# Side-chain replacements in a minibinder against a DUF1048 protein

The target was a DUF1048 domain-containing protein from Bacillota.

Target sequence: MNFWEKITGSDMTKEMKTFESRAKKLPADYQTAWKQINANLWPHSDFTGRNLMPILDGVLGLLEETAADGQRVQEVLGDDIKGFCSALAGEEGAKVLSRQVARAAQQ

Starting binder sequence: SRNLRLAVALLRVDRAEREGEPDGSEEGRELRDLRRFFRESGFSIAEAVAVLLGADDRELARILREFRRARRAA

Folding the sequences together gives this model.
């Protein structure tokens, strides 16, 4: 494990502990969704090179706001957590159009 | 954050529209247009929200530029 990997992992661990504290306050179905998001999002971090900590902070904030609104977690995240996570790890605005074309081609 | 506020606002406008009580304000109309832009681009509301949450500043600016271009062409 090189120096860079050790430093990155250490920073993620501290922020993840803070996120876990916030997640424990959510309703049970939201807590399950949070775990699924983490399991499906982390594989994308090396693929996209994106900083996942602001993204996870935003996701957790979304879950907090929507739970406070009384929404069901499926109304917020849909039925496809992997698709939600793929969109989170998404691309520049030009690729929004490319994704539309790719989705159409796969149907 | 800005991304969070936008994503939450979009989700709320989508919910209000589905429940038959659309927000009549200028902001509400703008957000419904943005929701339509994503829908016409093939994104569910969950996917649109995820795209907005995951965007960095460059990506968000580009998405909004494409949105404004699409509105003018319509």
């Amino acid at each position: 494990m090189n120096f860079w990997e050790k430093i990155t992992g250490s920073d993620m661990t501290k922020e993840m502990k803070t996120f876990e504290s916030r997640a424990k306050k959510l309703p049970a179905d939201y807590q399950t969704a949070w775990k699924q998001i983490n399991a499906n999002l982390w594989p994308h971090s090396d693929f996209t090179g994106r900083n996942l900590m602001p993204i996870l902070d935003g996701v957790l904030g979304l879950l907090e706001e929507t739970a406070a609104d009384g929404q069901r977690v499926q109304e917020v995240l849909g039925d496809d957590i992997k698709g939600f996570c793929s969109a989170l790890a998404g691309e520049e605005g030009a690729k929004v159009l490319s994704r539309q074309v790719a989705r159409a081609a796969q149907q | 954050s800005r991304n969070l506020r936008l994503a939450v606002a979009l989700l709320r406008v989508d919910r209000a529209e589905r429940e038959g009580e659309p927000d009549g304000s200028e902001e509400g109309r703008e957000l419904r247009d943005l929701r339509r832009f994503f829908r016409e681009s093939g994104f569910s509301i969950a996917e649109a929200v995820a795209v907005l949450l995951g965007a960095d500043d460059r990506e968000l600016a580009r998405i909004l530029r494409e949105f404004r271009r699409a509105r003018r062409a319509a």

All structures and binding effects here were computed rather than measured, so experiments might show something different.

## Helix 3 and its partner positions

The first design carried S41D/A46D/A50K, and its predicted interaction with the target suffered greatly. In the starting binder, Ala46 had rested on target Leu77, and Ala50 on target Phe84, Ala87 and Leu88. The variant had no reliable bound arrangement, plausibly because charged groups are costly to bury against such nonpolar residues.

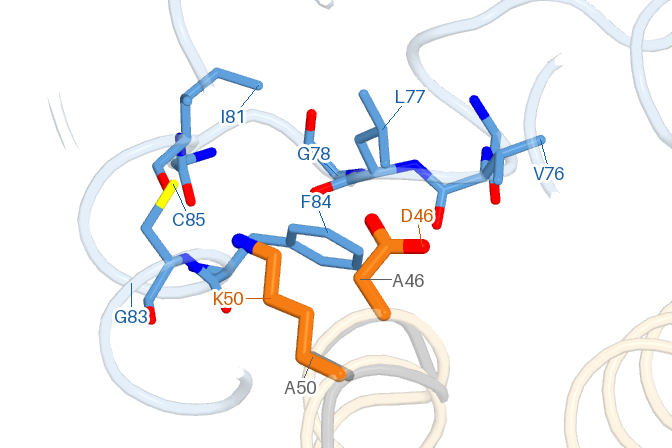
A50K and A46D overlaid on the earlier pose near target Leu77 and Phe84, with old side chains gray, new ones orange and target residues blue. Each close-up shows one of several predicted models, with close polar atoms joined by dashes; only those that persist from model to model count as bonds in the text.

What R12Y/A46W did to modelled binding was weaken it sharply. Binder Tyr12 hydrogen-bonded to target Asp69 but gave up the arginine's salt bridges to Glu65 and Asp69. Trp46 reached target Asp80, Gly83 and Phe84, yet the binder shifted, and its Leu11 and Val49 lost their packing. The new contacts apparently did not repay those losses.

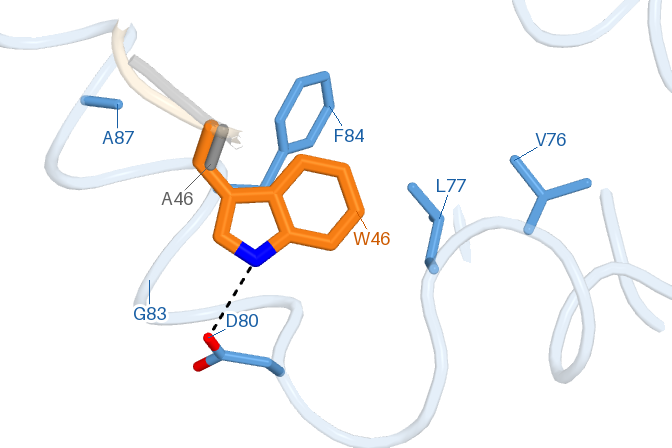
A46W near target Leu77, Asp80 and Phe84, with the old binder overlaid on the new pose.

Set against the starting binder, S41N/A46S was found superior in predicted binding. Ser46 kept the contact with target Leu77 and added hydrogen bonds to the backbone of Val76 and Gly78, while binder position 41 only grazed the target before and after. The small hydroxyl offered a plausible explanation, though it was not tested alone. Both replacements were carried forward.

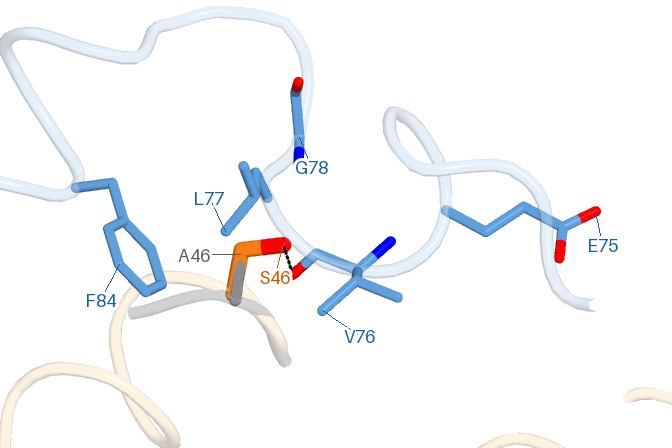
A46S beside target Val76, Leu77 and Gly78.

Computed affinity after N41S/A50V stood far below that of the best design so far, and no convincing complex emerged. Since Ser41 merely restored the starting residue, suspicion fell on Val50, whose branched side chain may have crowded target Phe84, Ala87 and Leu88.

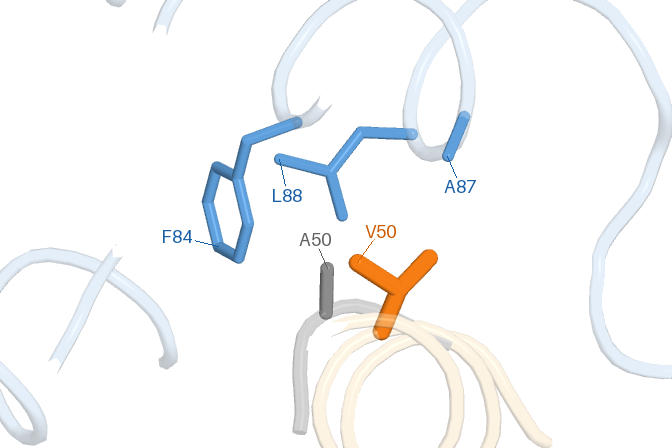
A50V against target Phe84, Ala87 and Leu88.

## The flanking helices and the loop before helix 3

The predicted interaction between the target and the R15V/E59D design suffered badly. Binder Arg15 had lain against target Gln71, and Glu59 had formed a salt bridge with target Arg50. Both new side chains had less reach, but without a dependable model of the complex, neither could be singled out.

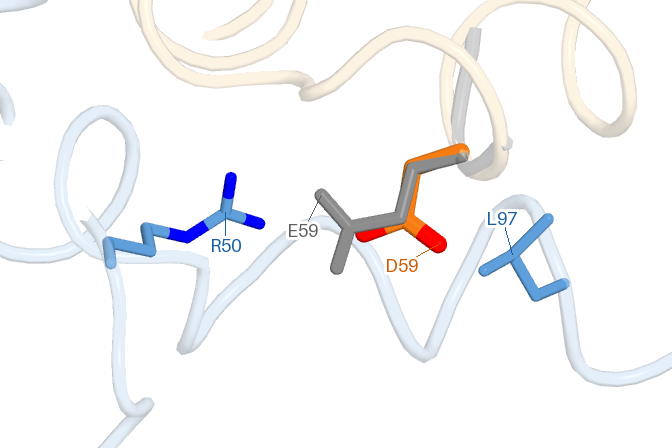
E59D superimposed on the earlier pose near target Arg50 and Leu97.

The effect of F37Y/F43K/S46R was to weaken expected binding severely. Both binder phenylalanines had touched target Val96, with Phe43 also meeting Glu92 and Lys95. The variant could not be placed with confidence. Losing the ring at 43 may have hurt, as may putting a long arginine where serine had fitted against the target backbone.

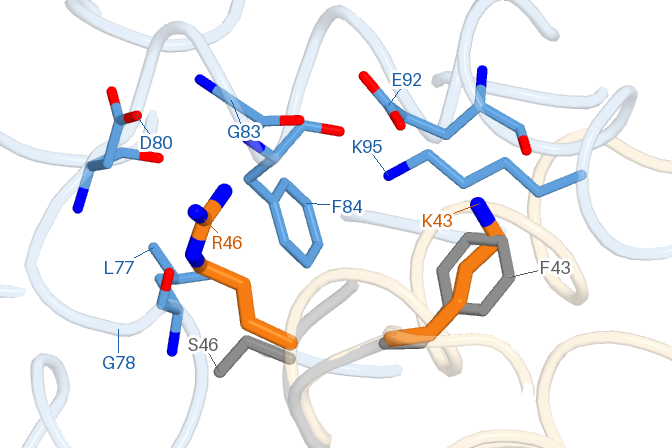
S46R and F43K overlaid on the earlier pose near target Leu77, Gly78, Glu92 and Lys95.

Compared with the best design so far, R15A/I63L proved inferior in modelled binding. Ala15 no longer reached target Gln71, and Leu63 only brushed target Val96 and Leu97, where isoleucine had packed. Either loss could have mattered, since even side chains of equal size fit differently when their branching changes.

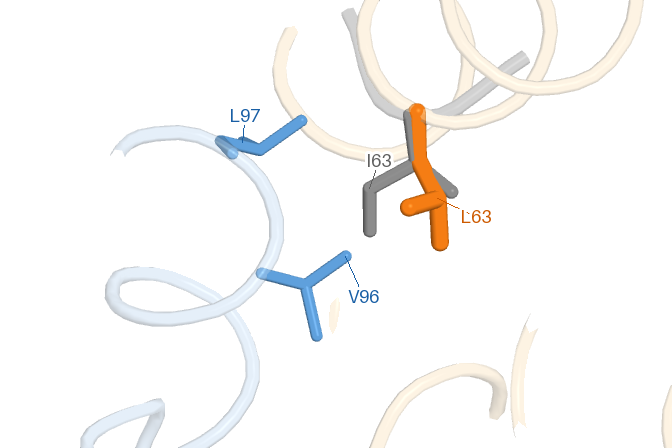
I63L beside target Val96 and Leu97.

Predicted affinity after A50D/E66I fell far below that of the best design so far, leaving no trustworthy pose. Binder Glu66 had only skimmed target Val96 and Gln100. The likelier cause was Asp50, which put a carboxylate at the position facing target Phe84 and Leu88.

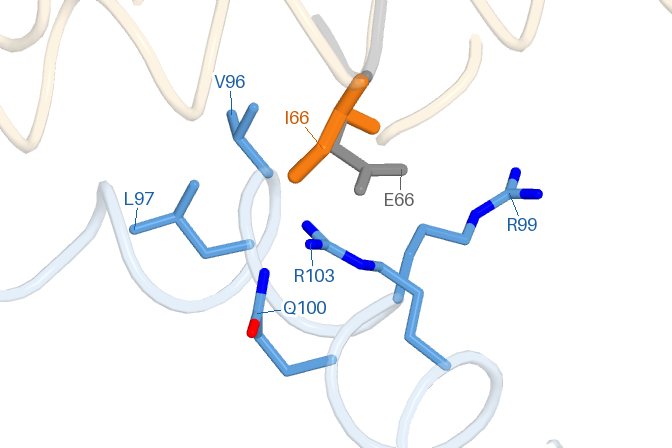
E66I superimposed on the earlier pose near target Val96, Gln100 and Arg103.

With R15Y/G54W/E59W, the computed interaction suffered heavily. The binder had engaged target Arg50 through the Gly54 backbone and the Glu59 side chain, and target Gln71 through Arg15. Glycine permits close approaches and backbone shapes that tryptophan resists, which might explain the lack of a credible complex, although any of the new rings could have contributed.

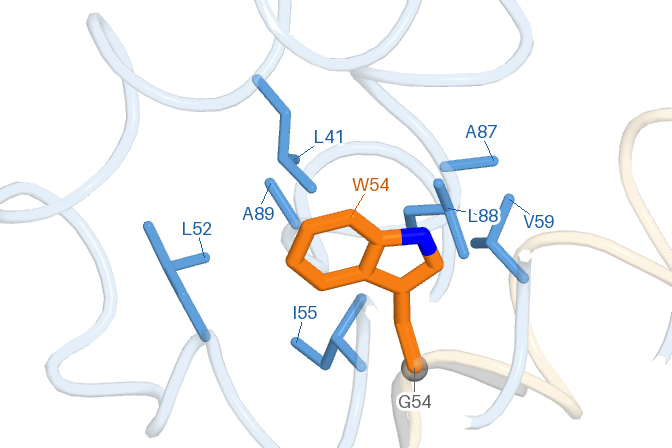
G54W overlaid on the earlier pose near target Ile55, Val59 and Leu88.

What L4R/R69K did to predicted binding was leave it about as it was. Leu4 had packed against target Gly61 and Leu62, whereas Arg4 lay along Gly58 and Gly61 and formed a salt bridge with Glu65, perhaps an even trade. Lys69 lost only a glancing contact with target Arg103. Neither replacement was kept.

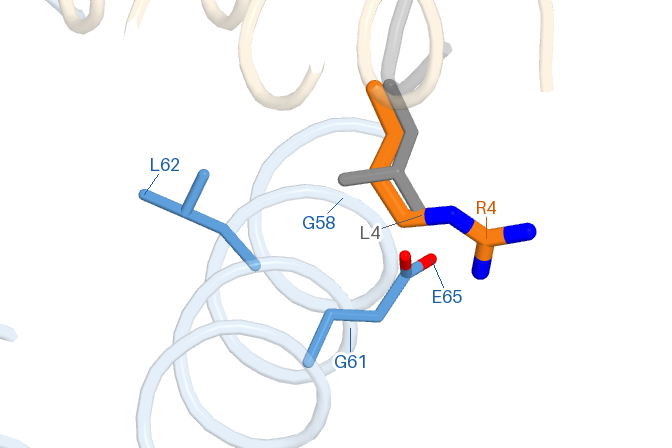
L4R beside target Gly58, Gly61, Leu62 and Glu65.

The F43Y/S46A design was set against the best design so far, and its modelled binding was essentially indistinguishable. The binder shifted, Tyr43 retained only Val96 among its target partners, and Ala46 lost the serine's hydrogen bonds. Those bonds therefore seemed dispensable, at least alongside Tyr43. This pair was also left behind.

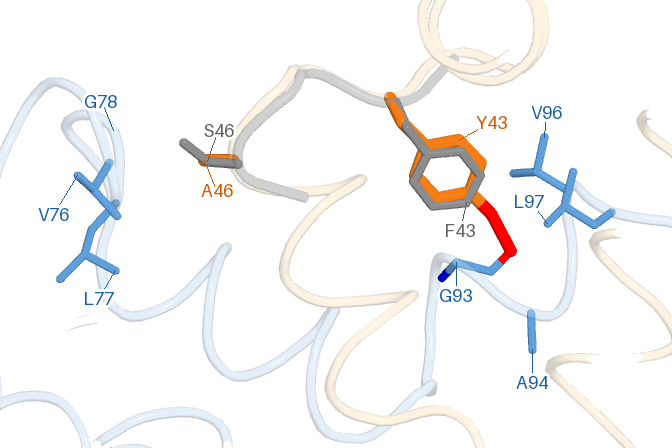
F43Y and S46A with target Val76, Leu77, Gly78 and Val96.

## Helix 2 and the surface around target Val96

Expected affinity after F37W/E59Q stood far below that of the best design so far, with no settled binding mode. Tryptophan may have been too bulky where Phe37 had met target Val96, while glutamine removed the charge that had paired with target Arg50. This design alone could not separate the two.

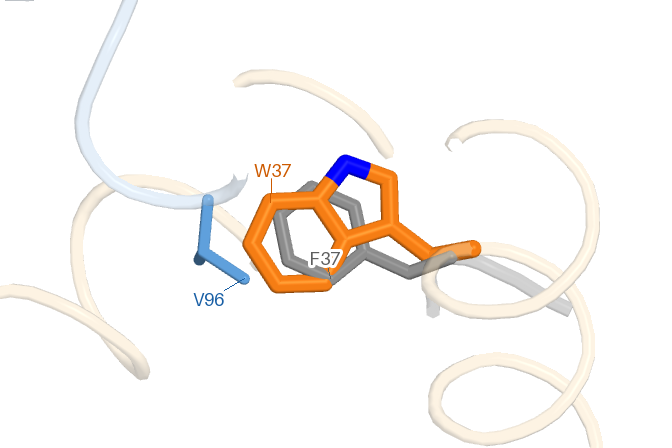
F37W superimposed on the earlier pose beside target Val96.

The predicted interaction of the F37N/R69A design with the target suffered greatly. The binder moved, and neither new residue kept a steady contact. Phe37 had packed against target Val96 while Arg69 had scarcely met target Arg103, making position 37 the more likely, though unproven, source.

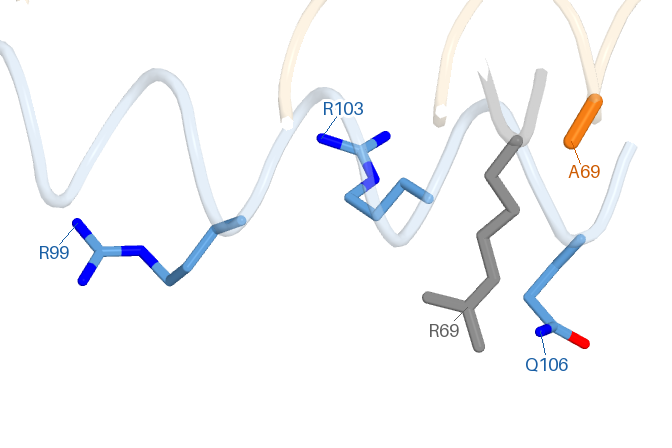
R69A near target Arg99, Arg103 and Gln106.

What F37T/F38Y/A50L did to computed binding was weaken it drastically, and no reliable complex was found. The design altered two binder phenylalanines that had leaned on target Val96. It also enlarged Ala50, so crowding against target Phe84, Ala87 and Leu88 was again a possibility.

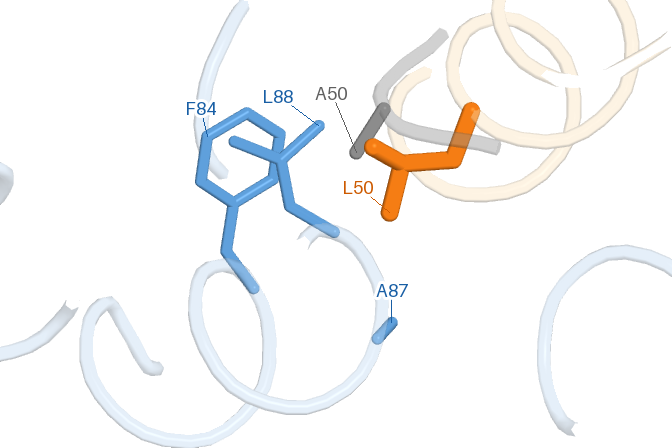
A50L against target Phe84, Ala87 and Leu88.

Weighed against the best design so far, G24N/F37H/E47L was superior in predicted binding. Leu47 lightly touched target Gly83, Phe84 and Ala87, where glutamate had grazed only Ala87, and binder Arg15 gained a hydrogen bond to the backbone of target Asp69. Asn24 and His37 made no steady target contact.

Leucine may have suited that nonpolar edge better, but the contacts explained the gain only partly. They also suggested that losing the Val96 contact could not by itself account for the F37N/R69A result. All three replacements were carried forward.

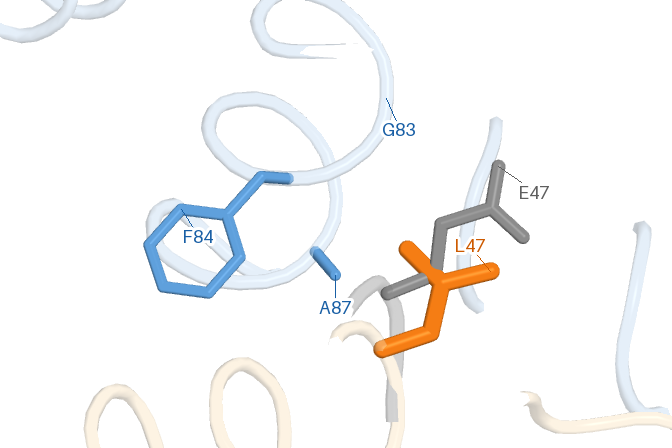
E47L beside target Gly83, Phe84 and Ala87.

## Target Arg50 and the hydrophobic center

Modelled affinity after E19Q/E59Q stood about level with that of the best design so far. Binder position 19 stayed out of contact. Gln59 lost the salt bridge to target Arg50, perhaps offset as binder His37 engaged target Gln100 and Phe38 met target Val96. This tolerance pointed toward Trp37 as the trouble in F37W/E59Q, although the surrounding sequence differed. The pair was not adopted.

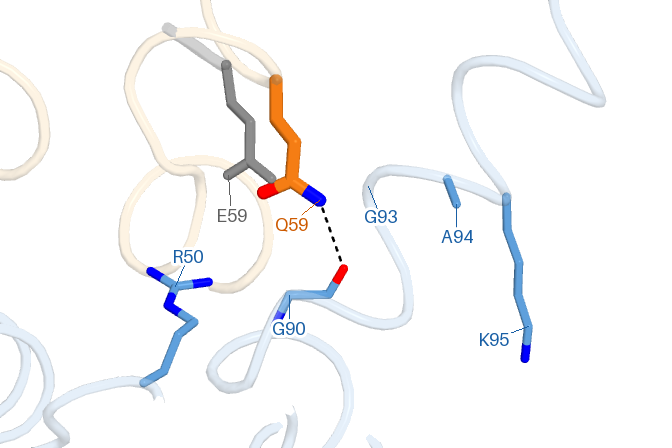
E59Q near target Arg50, Gly90, Gly93 and Ala94.

The expected interaction between the target and the R15F/L53F design suffered severely, and its pose became uncertain. Binder Leu53 had nestled among target Gly58, Val59, Leu62 and Leu88, where a rigid ring may not have fitted. The design also removed Arg15, the partner of target Asp69 and Gln71.

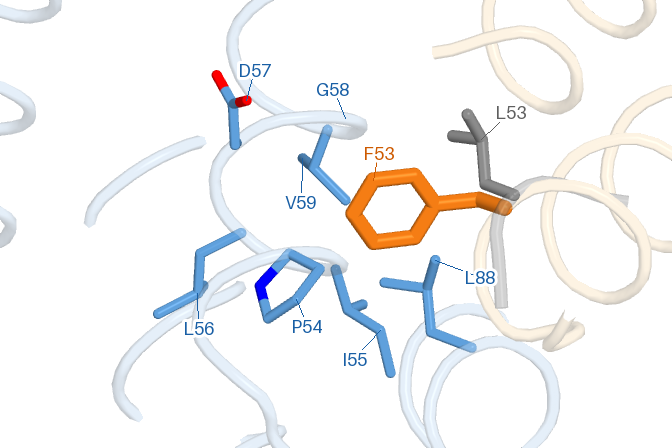
L53F overlaid on the earlier pose near target Gly58, Val59 and Leu88.

The effect of E40F/V49F/A50F was to weaken predicted binding greatly, with no convincing bound arrangement. Binder Glu40 had made no steady contact, but Val49 had packed against target Leu62 and Ala50 against the patch around target Phe84. Adjacent phenylalanines probably overfilled that space.

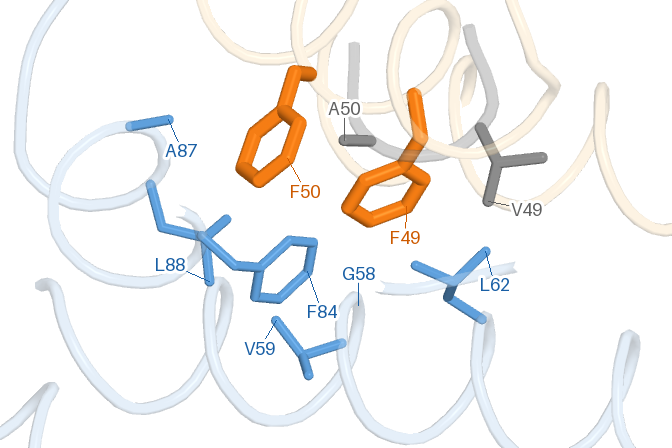
A50F and V49F near target Leu62, Phe84, Ala87 and Leu88.

## The whole interface

The best design overall carried G24N/F37H/S41N/A46S/E47L. It was predicted to bind better than the starting binder, with a confidently modelled interface.

Final binder sequence: SRNLRLAVALLRVDRAEREGEPDNSEEGRELRDLRRHFRENGFSISLAVAVLLGADDRELARILREFRRARRAA

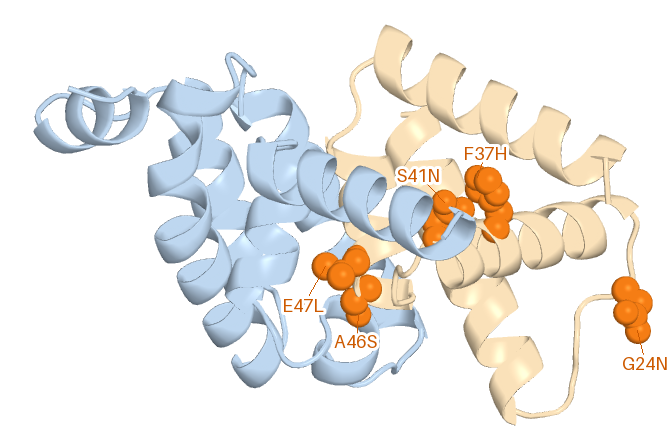
The final complex, with the target pale blue, the binder pale orange and side chains that differ from the start shown as orange spheres.

The predictions favored a compact, nonpolar face on binder helix 3: Val49 against target Leu62, Ala50 against Phe84, Ala87 and Leu88, and Leu53 among Gly58, Val59, Leu62 and Leu88. Beside these, they favored a small residue at 46, with serine able to hydrogen-bond to the target backbone. Asn24, His37, Asn41, Ser46 and Leu47 arrived in groups, so their individual value remained unresolved.

On binder helix 1, the favored designs kept nonpolar Val8 and Leu11, Arg12 paired with target Glu65 and Asp69, and Arg15 reaching target Asp69 and Gln71. Binder Gly54 and Glu59 engaged target Arg50. There was some freedom, since Arg4, Tyr43 and Gln59 were each tolerated in at least one combination.

The predictions disfavored designs with anything larger than alanine at 50, charge or bulk at 46, aromatic rings at 49, 53 or 54, or the loss of Arg12 or Arg15, though these changes always came with others. On the whole, they favored a close fit of modest side chains at the center, flanked by long polar ones.